Shaping a minibinder against a bacterial transcriptional repressor

A tyrosine stands on a helix of this bacterial transcriptional repressor, with arginines nearby and a pair of strands alongside. The 91-residue minibinder meets this site mainly with its own strands. All structures and outcomes here are computed, so experiments might show something different.

Target sequence: MDDAGFRRTRAREAVLRLLEKSGRPLSHQEIQKGLKEGACDRVTIYRALETLHSAGLLHRIQGSDGLWRFCAHRSTAGACPSNHIHFLCQGCGKMSCLPEQPLPWIQAPKGAAILSKQLVVHGLCAACAR

Starting binder: GPPYGEYKAEVYLSSKDAKKLRELIRRYGATVLSAAREGDEAAAVVNVKYGYLLDFVREAKSLKMKVMILDMNPSLIPESELKEIFSLLNQ

This is the structural model for those sequences.
């Protein structure tokens, strides 16, 4: 494995570990800030997220601000499975999970299969609402 | 407020045509924050001034590049332009 491949493997491990430790979905900018400064460049982080998503190790959630957040499929900090409602704070831009509120059951259109469901609500978190 | 040139979006781009990618970046005066090649694909993360963002995304998509906005303040972009940007990005 060449040096570039070694760095990409290290980046994938670092990104996944950060997301698994997180108790909430993180944006690309939050992931960049959460990694050791200078550890991964922006292209490397984006490509790591794409690879991890394709491998089924994370899922992504688009907020009303048009930005994507990512959470590990199997998080030790309170998993963020695709069946939860998410909350986006419009004040600080942080996304959180609303555990204990499953998504409603949805009857698919005739002949269709539902592959995923997501619901994002937006508002102000306690700190931003003060 | 900040000078006009400080209002920028952070955009990921990739293309199998590195020359077209570099030409697009130069044409819009985008600032390269990060770049890499993997196999036959070139990729970059750039800062694009908000005044050029719609045209930048429109041209990148017409060249069949992969495009994703990594960071921006949507309140600083006219609503009509923002809607078209999101429409292009969801294609």
């Amino acid at each position: 494995m060449d040096d570039a491949g070694f760095r990409r493997t290290r980046a994938r491990e670092a990104v996944l570990r950060l997301l698994e430790k997180s108790g909430r979905p993180l944006s690309h900018q939050e992931i960049q800030k959460g990694l050791k400064e200078g550890a991964c460049d922006r292209v490397t982080i984006y490509r790591a997220l794409e690879t991890l998503h394709s491998a089924g190790l994370l899922h992504r959630i688009q907020g009303s601000d048009g930005l994507w957040r990512f959470c590990a499929h199997r998080s030790t900090a309170g998993a963020c499975p695709s069946n939860h409602i998410h909350f986006l704070c419009q004040g600080c831009g942080k996304m959180s999970c609303l555990p204990e509120q499953p998504l409603p059951w949805i009857q698919a259109p005739k002949g269709a299969a539902i592959l995923s469901k997501q619901l994002v609500v937006h508002g102000l978190c306690a700190a931003c609402a003060r | 407020g900040p000078p006009y040139g400080e209002y920028k979006a952070e955009v990921y781009l990739s293309s199998k045509d590195a020359k077209k990618l570099r030409e697009l970046i130069r044409r819009y005066g985008a600032t390269v924050l990060s770049a890499a090649r993997e196999g036959d694909e070139a990729a970059a993360v750039v800062n694009v001034k908000y005044g050029y963002l719609l045209d930048f995304v429109r041209e990148a998509k017409s060249l069949k590049m992969k495009v994703m906005i990594l960071d921006m303040n949507p309140s600083l972009i006219p609503e009509s332009e923002l809607k078209e940007i999101f429409s292009l990005l969801n294609q």

Each trial edits the template, meaning the best design so far, and is compared with it.

Q: Should the E38L+D71E variant be expected to bind worse than the template?

A: Yes, far worse, and the model cannot place it reliably. In the template, E38 on strand 2 forms salt bridges with target R8 and R47, while D71 on strand 4 rests against target Q29. One edit removes a charge and the other lengthens an acid, and their effects cannot be separated.

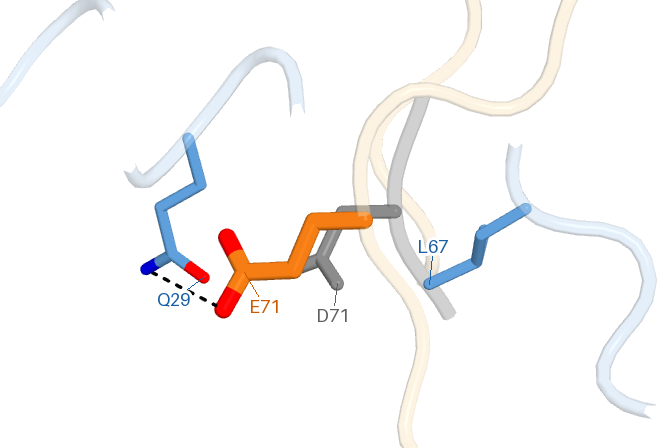
D71E beside target Q29 and L67, with the old side chain gray, the new one orange and target residues blue. In every panel, a dashed line is a polar contact in that particular model; the text counts only contacts that most of the models share.

Q: Does the binder bind better with R27K?

A: No, the prediction is about the same. Neither side chain at this helix 1 position keeps steady contact with the target, and the charge is preserved. R27 stays.

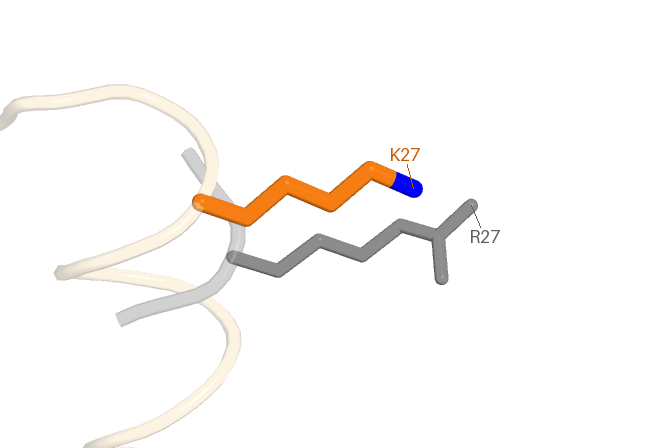
R27K, with no target residue near enough to draw.

Q: In which direction does S34K+K66H push binding?

A: Steeply downward in the prediction, leaving no trustworthy pose. S34 on strand 2 hydrogen-bonds to target D41 and the V43 backbone, and K66 on strand 4 pairs with target E50. Lysine may crowd the serine's spot beside target R42, and mostly neutral histidine may give up the salt bridge. Either could be responsible.

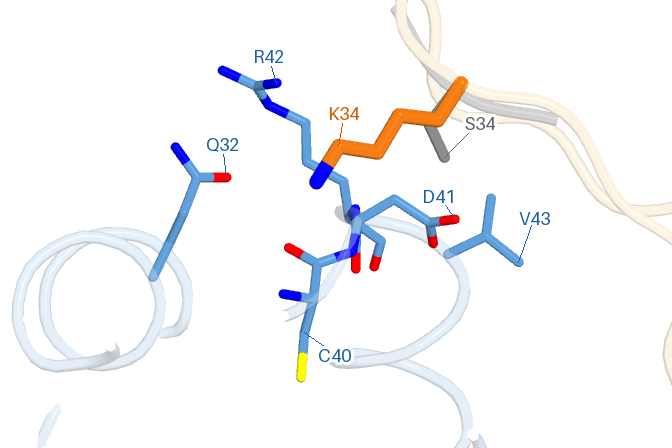
S34K overlaid on the earlier design's pose, near target Q32, C40, D41, R42 and V43.

Q: Which is predicted to bind more tightly, the E38Y variant or the template?

A: The variant, which becomes the template. Y38 trades the glutamate's salt bridges for packing against target R8, V43 and R47 and a hydrogen bond to T44. Elsewhere, binder A36 leaves target V43 and binder F86 reaches target D65. A broad ring with a polar tip seems to suit the long arginine side chains better than an opposite charge does.

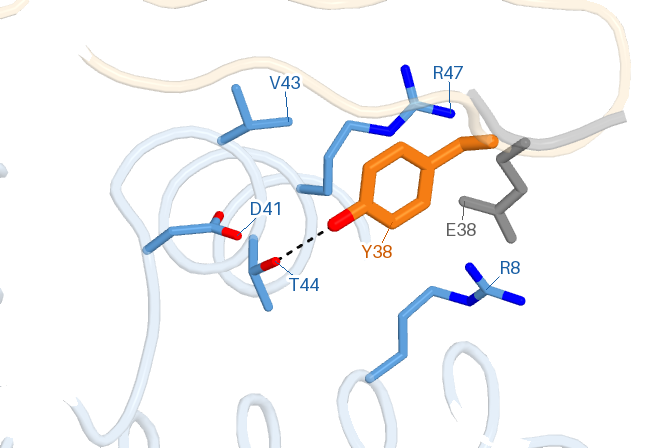
E38Y among target R8, D41, V43, T44 and R47.

Q: Is M72Y+F86L bad news for binding?

A: No, it is predicted to be good news, and both edits join the template. In the loop after strand 4, M72 only grazes target D65 and L67, whereas Y72 lies against both and hydrogen-bonds to the D65 backbone. Binder I69 also meets L67. On helix 3, L86 merely brushes target S64, D65 and G66, where F86 pressed on the last two. The contacts point toward the tyrosine, though this trial does not isolate it.

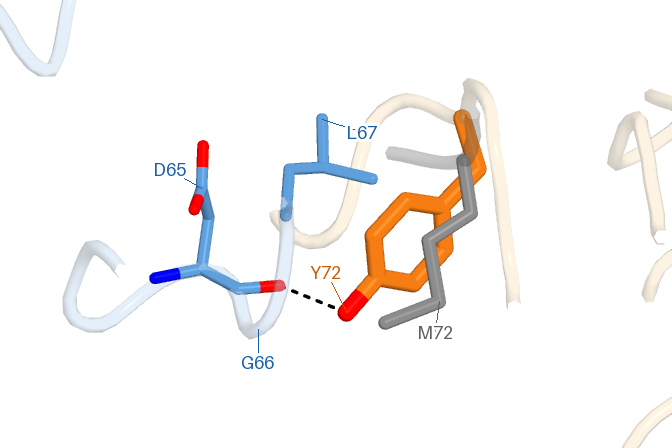
M72Y next to target D65, G66 and L67.

Q: What is the net effect of E81D?

A: None is predicted. This helix 3 acid has no lasting target contact at either length, so the template keeps E81.

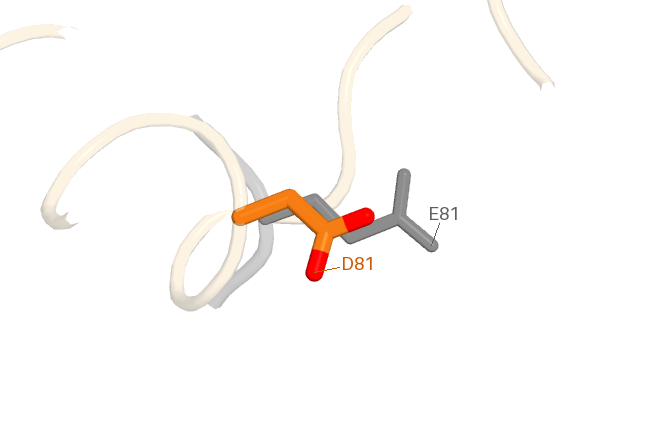
E81D, with no target residue within drawing range.

Q: Should the A35S variant bind worse than the template?

A: No, it is expected to bind about the same. Both alanine and serine at this strand 2 position only skim target V43, and the added hydroxyl finds no target partner. A35 stays.

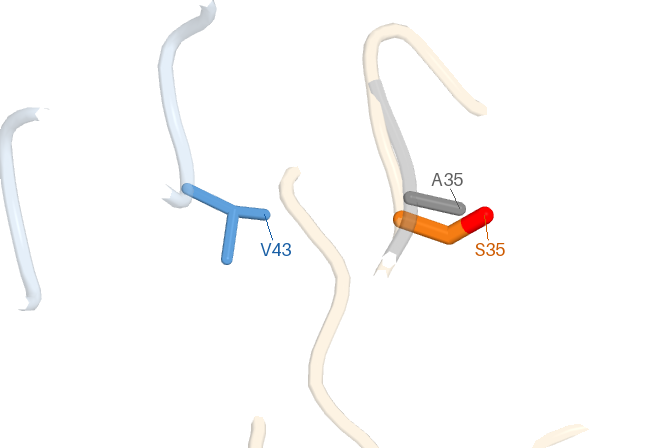
A35S near target V43.

Q: Does the binder bind better with Y72F?

A: No, it is predicted to bind worse. F72 still touches target L67 but loses both the packing and the backbone hydrogen bond at D65. Binder I69 also leaves L67, while binder Y12 gains packing on target R47. Only a hydroxyl is removed, which suggests that it anchors this loop to the target. Y72 stays.

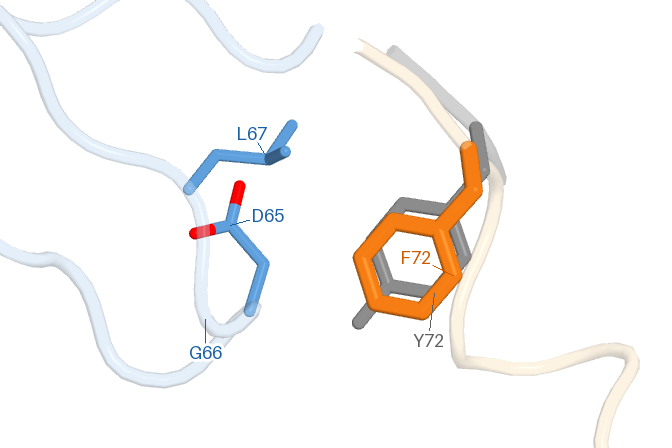
Y72F beside target D65, G66 and L67.

Q: Which way does S34F+Y72I move binding?

A: Far downward, by the model's estimate. F34 lies against target D41 and V43 but cannot make the serine's hydrogen bond to the V43 backbone, and I72 retains only target L67. Other contacts shuffle, with binder L33, V45 and L70 losing their packing on target R42, V43 and Y46, respectively. Bulk at 34 may displace the sheet, but the edits also remove two hydrogen bonds, so neither can be blamed alone.

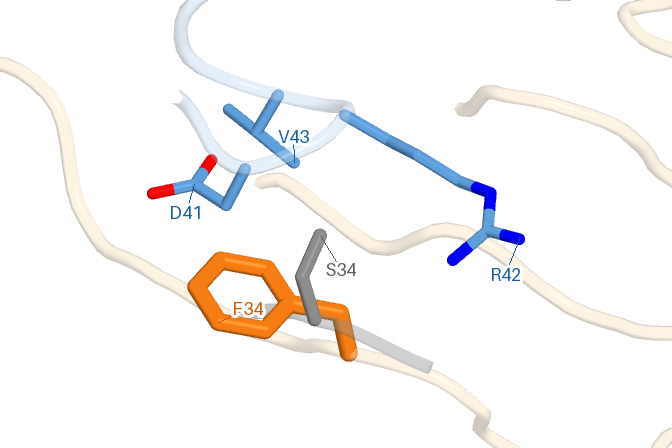
S34F with target D41, R42 and V43.

Q: Between the E10L variant and the template, which binds more tightly?

A: The template, by a wide predicted margin, and the variant has no dependable docking position. E10 on strand 1 forms a salt bridge with target R42. Leucine cannot offset that charge, so the pairing probably helps locate the binder.

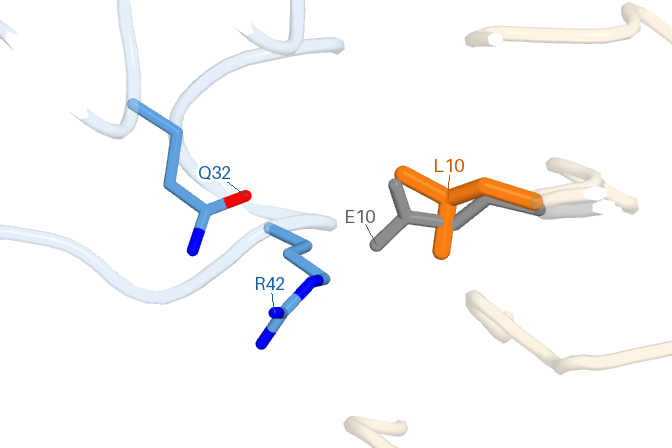
E10L superimposed on the earlier design's pose, near target Q32 and R42.

Q: Is V45I bad news for binding?

A: Yes, the model predicts a loss. Both residues on strand 3 pack against target R42 and V43, while binder S34 shifts its packing from target D41 to R42. The contacts explain little, though the extra carbon may crowd a close fit. V45 stays.

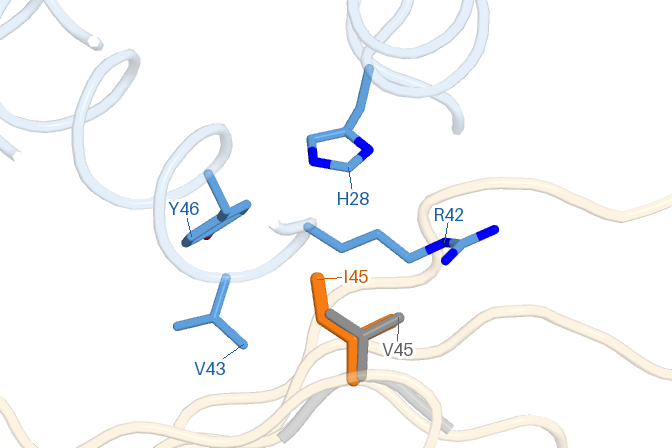
V45I among target H28, R42, V43 and Y46.

Q: What is the net effect of D71S?

A: No net effect is predicted. In the current template D71 both touches and hydrogen-bonds to target Q29, and serine does the same. The negative charge appears dispensable opposite this neutral amide. D71 is retained.

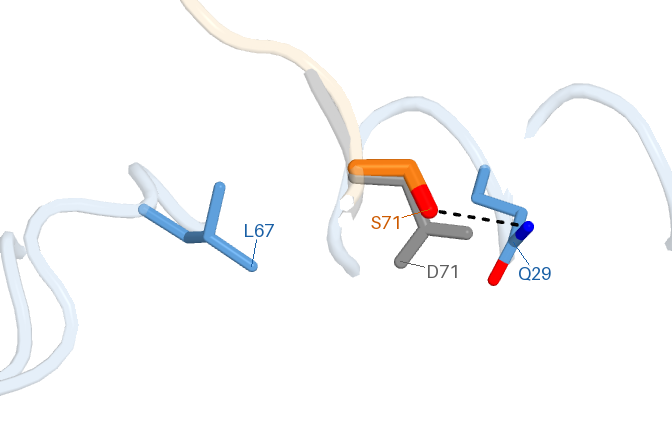
D71S beside target Q29 and L67.

Q: Should the L70R variant bind worse than the template?

A: Yes, it is predicted to be much worse, with no convincing complex. L70 on strand 4 nestles against the rings of target H28 and Y46. A long, charged arginine probably fits poorly there and may be repelled by nearby target R42.

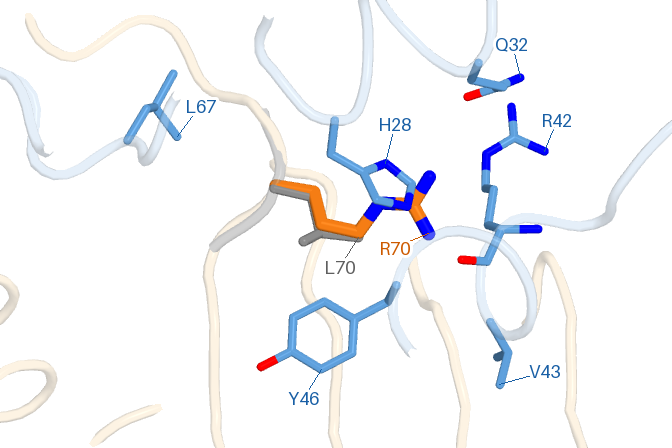
L70R laid onto the earlier design's pose, among target H28, Q32, R42, V43, Y46 and L67.

Q: Does the binder bind better with L70A+L86V?

A: No, far worse in the prediction. A70 still reaches target H28 and Y46 but offers them less surface, while V86 settles against target G66. Binder V45 gains contact with target Y46, but S34 leaves target D41 and D71 loses its hydrogen bond to Q29. An underfilled space at 70 is plausible, although the second edit clouds the cause.

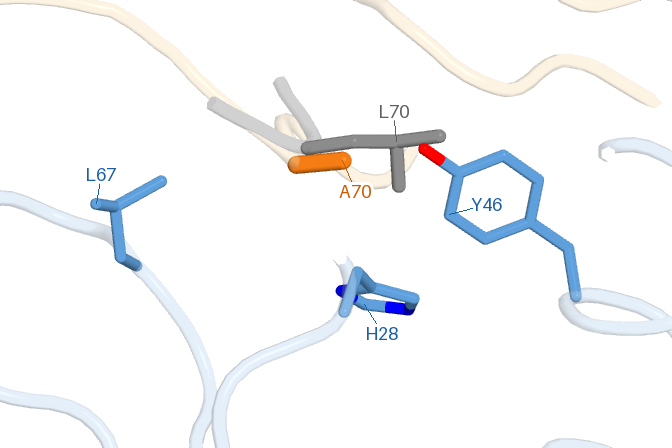
L70A with target H28, Y46 and L67.

Q: In which direction does S34G push binding?

A: Downward, the model predicts. Glycine loses the packing on target D41 and the hydrogen bond to the V43 backbone, leaving only a faint touch on V43. Binder K66 also ends up near the like charge of target R47. Smallness alone seems insufficient here: serine supplies a hydroxyl, and glycine can loosen a strand.

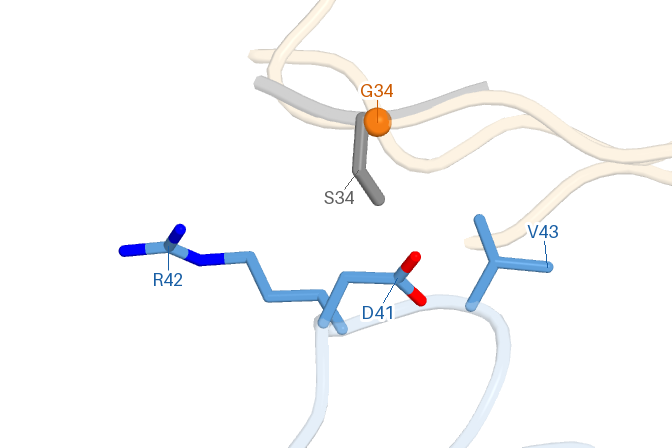
S34G near target D41, R42 and V43.

Q: Which binds more tightly, the A35L+D71T variant or the template?

A: The template is predicted to. L35 grazes target V43 just as alanine does, and T71 touches target Q29 without the hydrogen bond. Binder I69 slips off target L67, although E10 and S34 gain contacts. The missing bond may matter, since S71 keeps it and holds level, but the larger leucine could also contribute.

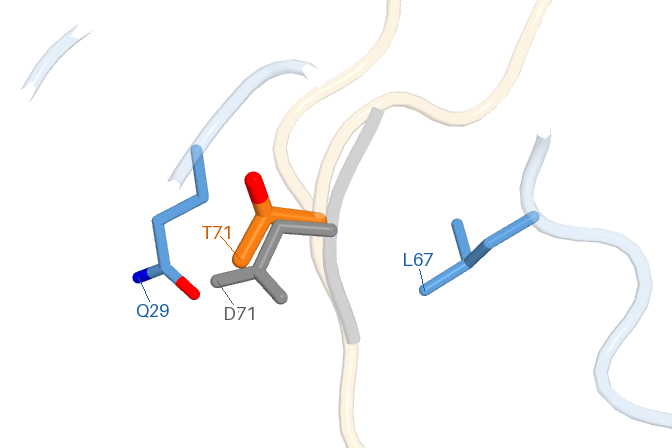
D71T beside target Q29 and L67.

Q: Is Y12R bad news for binding?

A: Yes, very bad in the prediction, and no reliable pose emerges. Y12 on strand 1 packs against target Y46. Arginine removes that aromatic pairing and brings positive charge near target R47, both likely costs.

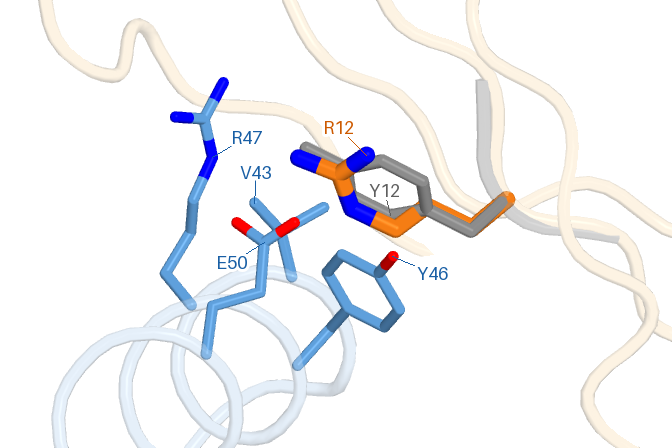
Y12R overlaid on the earlier design's pose, near target V43, Y46, R47 and E50.

Q: What is the net effect of M68V?

A: A predicted gain, and the edit joins the template. Binder M68 on strand 4 touches target Y46 and W68, whereas valine touches only Y46. The contacts do not explain the gain, though a branched, strand-favoring valine may steady the sheet.

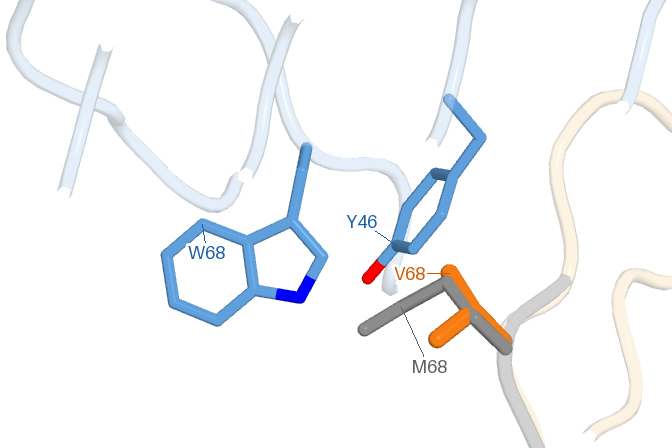
M68V with target Y46 and W68.

The best design carries E38Y+M68V+M72Y+F86L. It is predicted to bind far better than the start, with a confidently modelled interface.

Final binder: GPPYGEYKAEVYLSSKDAKKLRELIRRYGATVLSAARYGDEAAAVVNVKYGYLLDFVREAKSLKMKVVILDYNPSLIPESELKEILSLLNQ

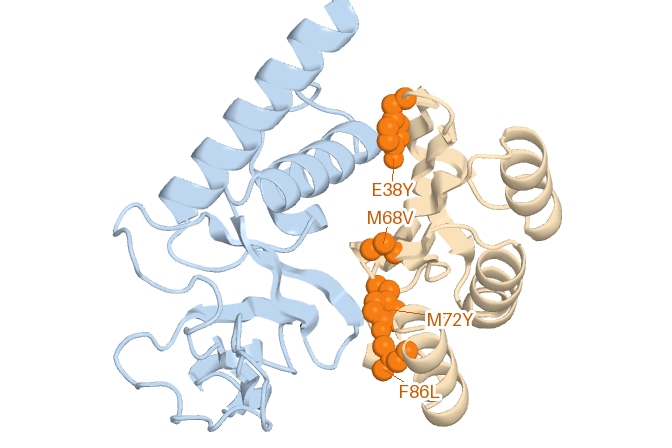
The final complex, with the target pale blue, the binder pale orange and the changed side chains as orange spheres.

The predictions favor surrounding target Y46 with binder Y12, V68 and L70, with K66 alongside pairing with target E50. Target R42 calls for an acid at binder position 10, whereas R8 and R47 prefer tyrosine to glutamate at 38. Near target V43, the model favors serine at 34 for its backbone hydrogen bond and a compact valine at 45. Tyrosine at 72 reaches the target D65 backbone, and either aspartate or serine at 71 serves target Q29.

The predictions argue against arginine at 12 or 70, losing the acid at 10, stripping the hydroxyl from 34 or 72, and enlarging 45. Conservative swaps at 27, 35 and 81 make little computed difference.